Mutational analysis of a minibinder against the death domain adaptor CRADD

The binding site on CRADD (CASP2 and RIPK1 domain containing adaptor with death domain) poses a mixed chemical problem. Its largely helical surface places leucines and a tryptophan among basic and other polar side chains, so a partner must cover nonpolar surface without stranding polar groups away from water.

The target sequence is: MDARDKQVLRSLRLVLCSEVLVEGLIIQYLYQEGILTENHLQEIKSQATSHRKTMMLLDILPTRGPKAFQTFLDSLQEFPWVRDNLERKRKEMMAENPGRIIRLEEPNSLPRCKICCVQTIQERWLSSLL

The starting design, a 70-residue minibinder, is: SPYRLSKKEMKELLKRTKQLGKENPEDMKILKRIFNEDGGPLSDDDLLELMLESMKDDIEDYFEEQLKNQ

All structures and binding outcomes described here are computed, and none is measured. Each trial mutates the best design so far, called the template, and is judged against it.

At the start, binder residues from helices 1, 2 and 3 surround the target's Trp125. The binder's Phe35 and Leu50 lie against the region around target His51, while acidic residues on helix 3 pair with target Arg10 and Arg52.

Trial 1 tests D38A in helix 2, and the prediction is, in a word, better. Binder Asp38 only grazes target Leu21, and alanine lies lightly against target Ser18, Glu19 and Leu21. The benefit may come from removing a negative charge near Glu19. The mutation joins the template.

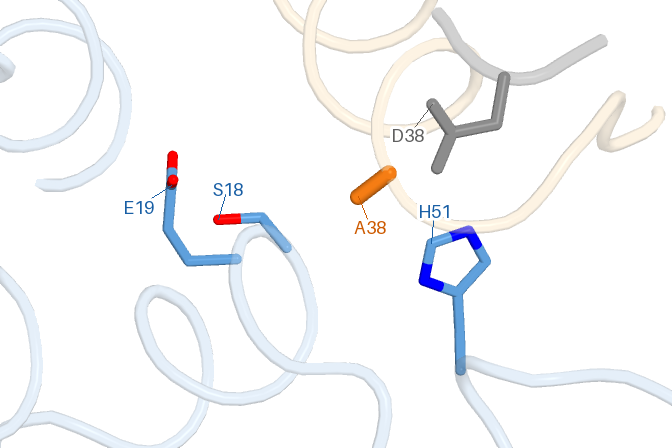
D38A near target Ser18, Glu19 and His51, with the old binder laid onto the new pose, the old side chain gray, the new one orange and target residues blue. Dashes in these pictures mark polar contacts in a single prediction; a bond that most other predictions lack is treated as absent in the text.

In trial 2, the predicted outcome of D46L for target engagement is a loss. Binder Asp46, in helix 3, sits at the edge of target Arg52, whereas leucine rests on target Thr49. The new packing probably fails to repay the lost attraction to the arginine.

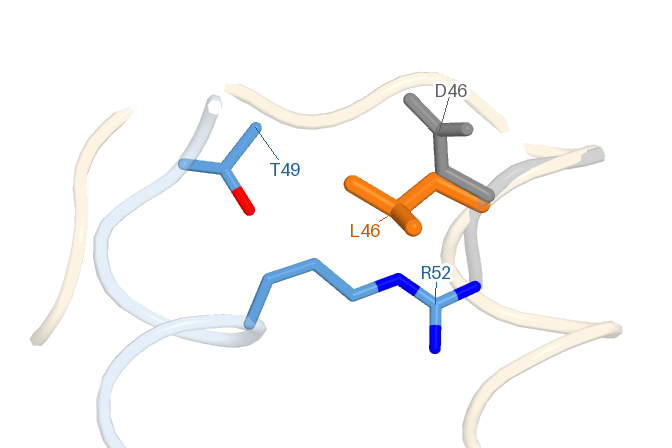
D46L beside target Thr49 and Arg52.

Trial 3, D57Q in helix 3, pushes predicted binding downward. Both side chains lie against target Arg10, but the amide cannot complement its charge, a likely cause of the decline. Elsewhere, binder Leu50 leaves target Met55, and binder Glu53 loses its salt bridge to target Arg52.

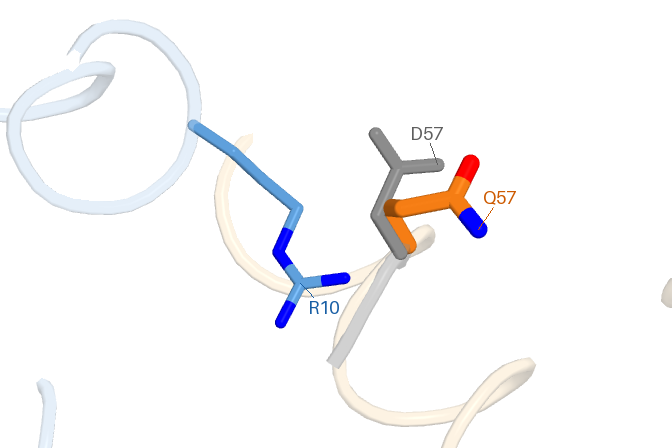
D57Q beside target Arg10.

Trial 4 places G40K in the loop between helices 2 and 3, and the computed verdict is worse. Like glycine, lysine only brushes target His51. Binder Phe35 loses its backbone hydrogen bond to that histidine, and binder Leu50 shifts from target Arg52 to Leu14. Lysine seems to disturb its surroundings without finding a partner of its own.

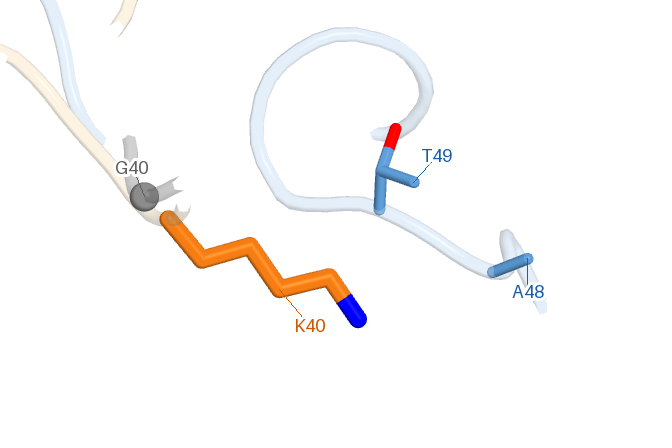
G40K near target Ala48 and Thr49.

In trial 5, G40Q brings essentially no change in modelled engagement. Where glycine has little contact, glutamine hydrogen-bonds to the backbone of target Cys17 and His51 and meets target Leu21 and Ser50. However, binder Phe35 loses its packing and hydrogen bond with His51, and binder Leu50 again trades target Arg52 for Leu14. Gains and losses may cancel, and the template keeps glycine.

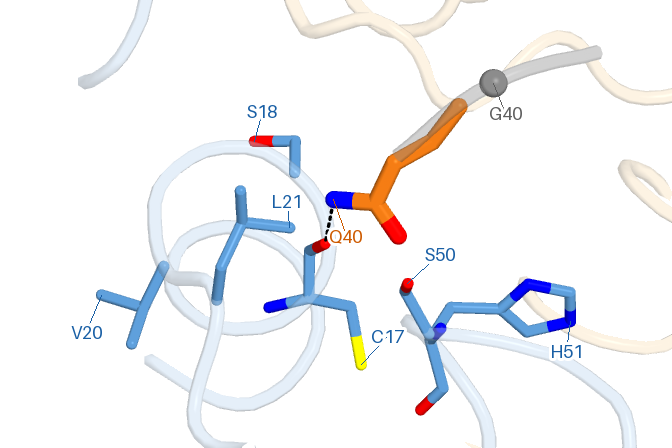
G40Q among target Cys17, Ser18, Val20, Leu21, Ser50 and His51.

Trial 6, G40Y/S54L, drives predicted binding sharply downward. The loop tyrosine reaches target Ser50. In helix 3, binder Ser54 touches target Leu14 and hydrogen-bonds to target Gln122; leucine gives up that bond and lies against target Arg13, Leu14 and Met55. The salt bridge from binder Glu49 to target Arg52 also disappears. Added bulk may unseat the helix, but this trial cannot apportion blame between the mutations.

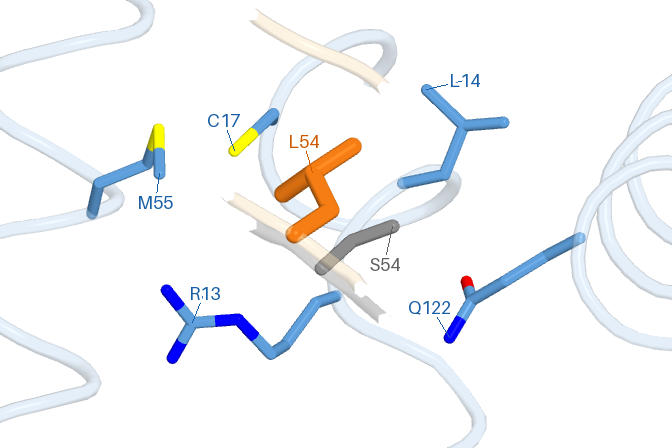
S54L among target Arg13, Leu14, Cys17, Met55 and Gln122.

For trial 7, L20I in helix 1, the prediction is best summarized as neutral. Both isomers contact target Trp125, Ser128 and Leu129, suggesting that this patch accepts either branching pattern. Leucine stays.

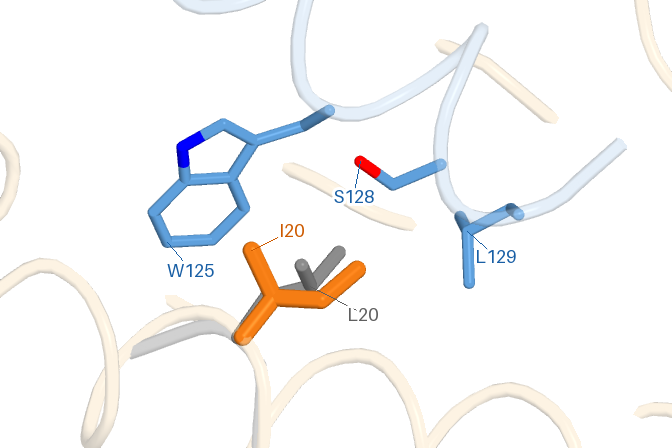
L20I against target Trp125, Ser128 and Leu129.

In trial 8, the expected result of L50D is a large loss of binding. Binder Leu50, in helix 3, nestles against target His51, Arg52 and Met55. The mutant yields no reliable pose, so its contacts cannot be described, although the cost of burying a carboxylate in place of leucine is a plausible explanation.

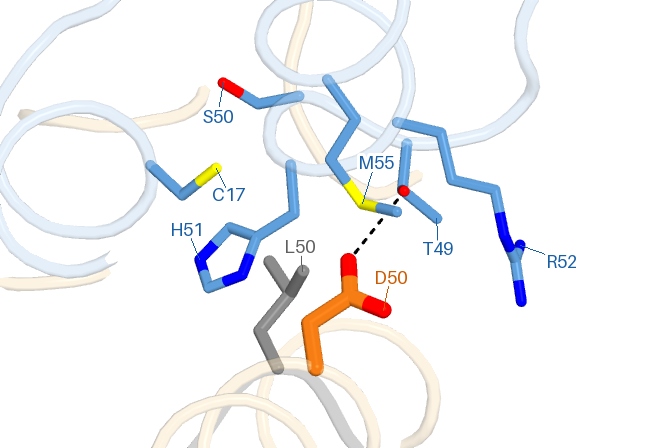
L50D with target Cys17, Thr49, Ser50, His51, Arg52 and Met55.

Trial 9, D57E/D61I in helix 3, moves predicted affinity downward. Both new side chains touch target Arg10, but isoleucine cannot preserve the salt bridge made by binder Asp61. That loss is a reasonable suspect, though neither mutation is tested alone.

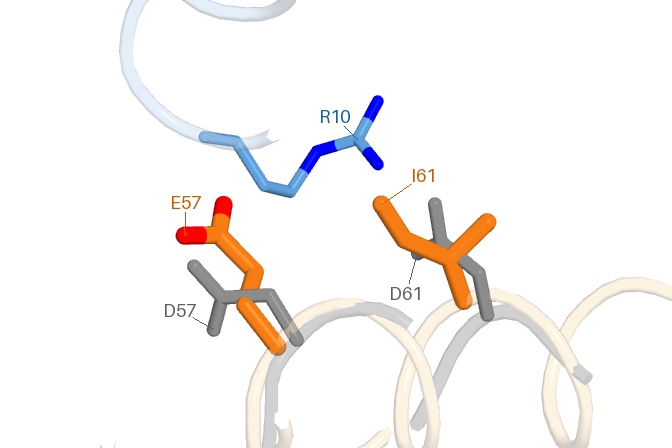
D57E/D61I beside target Arg10.

Trial 10 introduces D27L in helix 2, and the modelled effect is, in short, neutral. Binder Asp27 forms a salt bridge with target Arg124 and a hydrogen bond with target Trp125. Leucine forfeits these, keeps the packing against target Ile121 and Trp125, and reaches target Leu110. Nonpolar contact apparently compensates for polar contact, and the template retains aspartate.

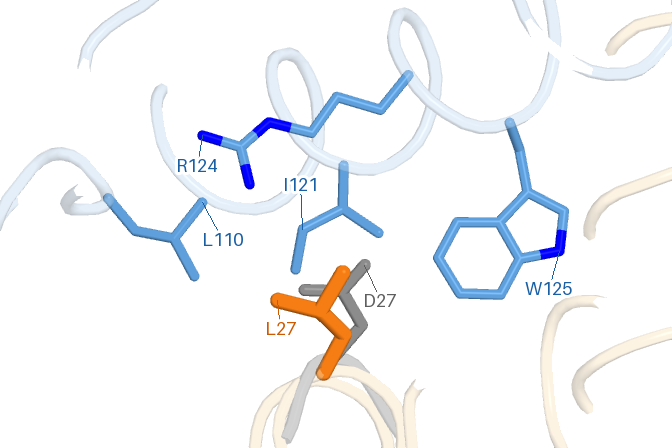
D27L among target Leu110, Ile121, Arg124 and Trp125.

In trial 11, the computed outcome of S54Y for engagement is a severe loss. Tyrosine spreads across target Leu14, Cys17 and Met55 but lacks serine's hydrogen bond to target Gln122. Binder Met55 also leaves Gln122, and binder Leu50 and Glu53 lose their interactions with target Arg52. Together with trial 6, this suggests that position 54 has little room for a large side chain.

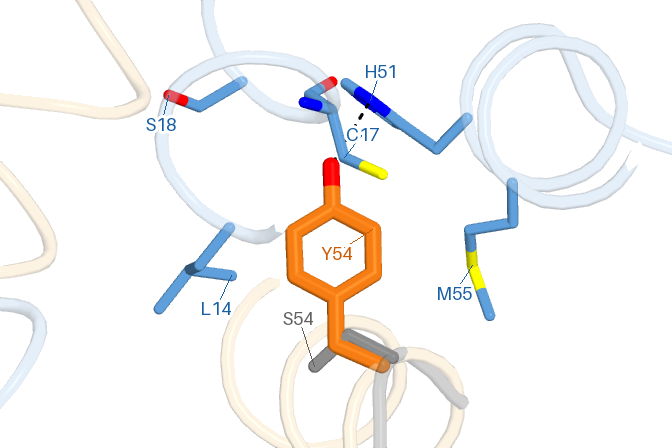
S54Y near target Leu14, Cys17, Ser18, His51 and Met55, with the old binder laid onto the new pose.

Trial 12, I30T/L42V, pushes predicted binding upward. In helix 2, threonine keeps isoleucine's contact with target Ile121. In the loop, leucine rests on target Thr49 and His51, whereas valine has no consistent partner. Binder Asp46 gains a salt bridge to target Arg52, while binder Leu50 leaves His51. A smaller loop residue may let that bridge form, but neither mutation can be credited separately. Both enter the template.

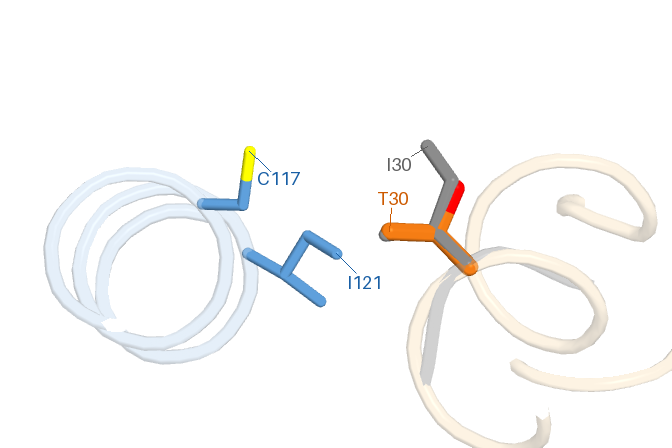
I30T beside target Cys117 and Ile121.

For trial 13, D46E, the word that fits the prediction is neutral. Glutamate keeps aspartate's salt bridge to target Arg52 and adds packing and a hydrogen bond with target Thr49. Set beside D46L, this implies that charge matters more here than length. Aspartate remains.

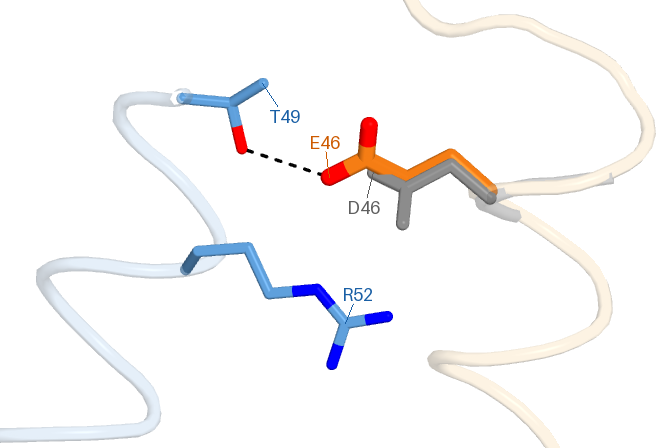
D46E beside target Thr49 and Arg52.

In trial 14, the result of I59H is a large loss in predicted engagement. Binder Ile59, in helix 3, spans target Leu126 and Leu130, while histidine retains only Leu126. Distant contacts also rearrange, with binder Met51 exchanging target Leu14 for Gln122. A polar ring is probably a poor match for this aliphatic patch.

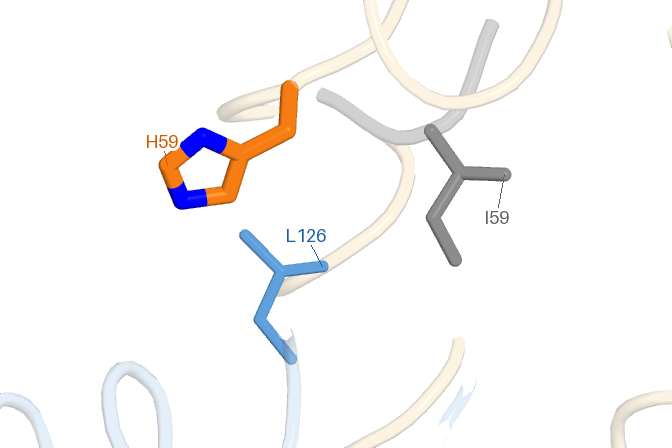
I59H beside target Leu126, with the old binder laid onto the new pose.

Trial 15 applies G40Q to the template that now carries I30T/L42V, and modelled binding moves upward. In place of glycine's glancing contact, glutamine hydrogen-bonds to target Ser50 and the backbone of target Cys17, Ser18 and Val20, and lies against target Leu21 and His51. Its own backbone bonds to His51 as that of binder Phe35 lets go. Unlike in trial 5, Phe35 keeps its packing on the histidine, and binder Val42 and Leu50 gain contact with it. The intervening mutations may therefore allow glutamine a better fit. G40Q is carried forward.

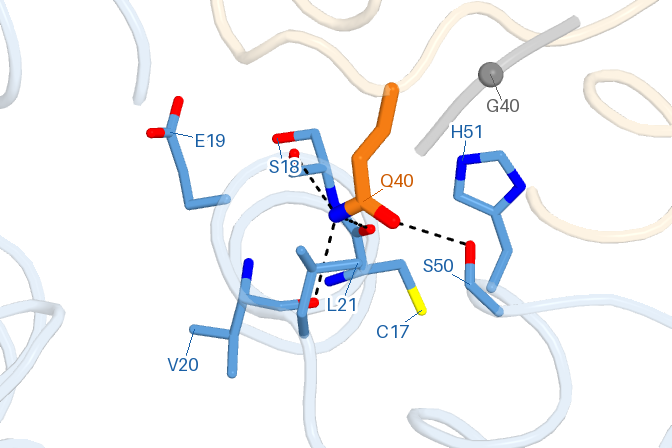
G40Q among target Cys17, Ser18, Glu19, Val20, Leu21, Ser50 and His51.

Trial 16 tests E53M in helix 3, and the predicted effect can be summed up as neutral. In this template, binder Glu53 only skims target Arg13 and Met55. Methionine settles against the latter, but binder Glu37 loses its salt bridge to target Lys114, possibly offsetting the gain. The template is unchanged.

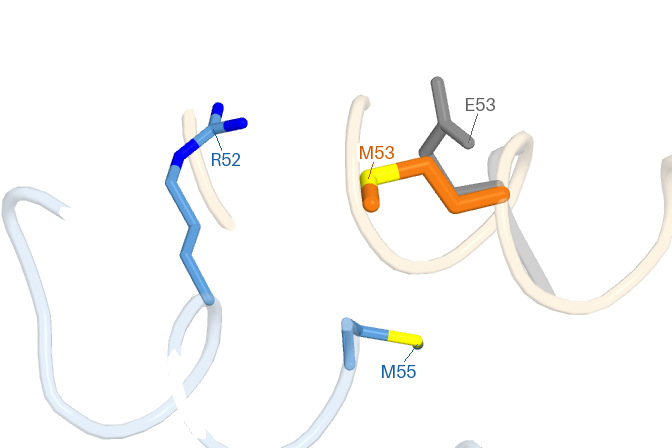
E53M beside target Arg52 and Met55.

The best design overall carries I30T/D38A/G40Q/L42V and is predicted to bind far better than the starting design, with a confidently modelled interface.

Its sequence is: SPYRLSKKEMKELLKRTKQLGKENPEDMKTLKRIFNEAGQPVSDDDLLELMLESMKDDIEDYFEEQLKNQ

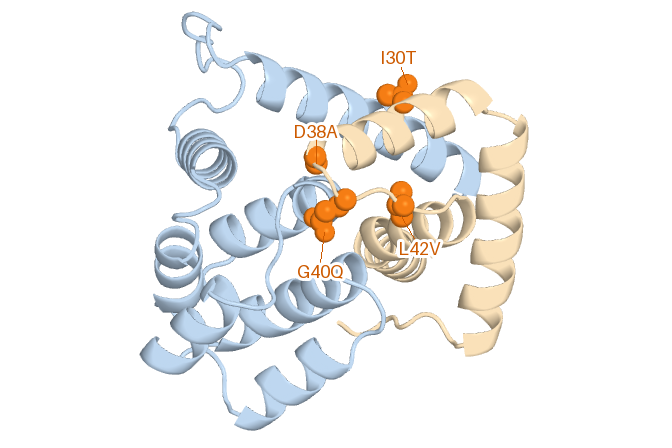
The final complex, with the target pale blue, the binder pale orange and the I30T/D38A/G40Q/L42V side chains as orange spheres.

The predictions favor a binder with a nonpolar core and well-placed acids around it. Binder Leu20, Met28, Leu48, Met51 and Met55 enclose target Trp125, and binder Phe35 covers target Leu14 and His51, although most of these roles rest on modelled contacts alone. The trials support aliphatic side chains at binder position 50, facing target His51 and Met55, and at position 59, facing target Leu126 and Leu130. They also support a small hydrogen-bonding residue at position 54, opposite target Gln122.

Acids are favored at binder position 46, near target Arg52, and at position 57 and probably 61, near target Arg10. Beside target Glu19, position 38 fares better as alanine than as aspartate. Glutamine at position 40 can bond to the target backbone, but its predicted advantage appears only alongside binder Thr30 and Val42. The changes to avoid are bulk at 54, aspartate at 50, histidine at 59, lysine at 40 and removal of the acids at 46 and 57.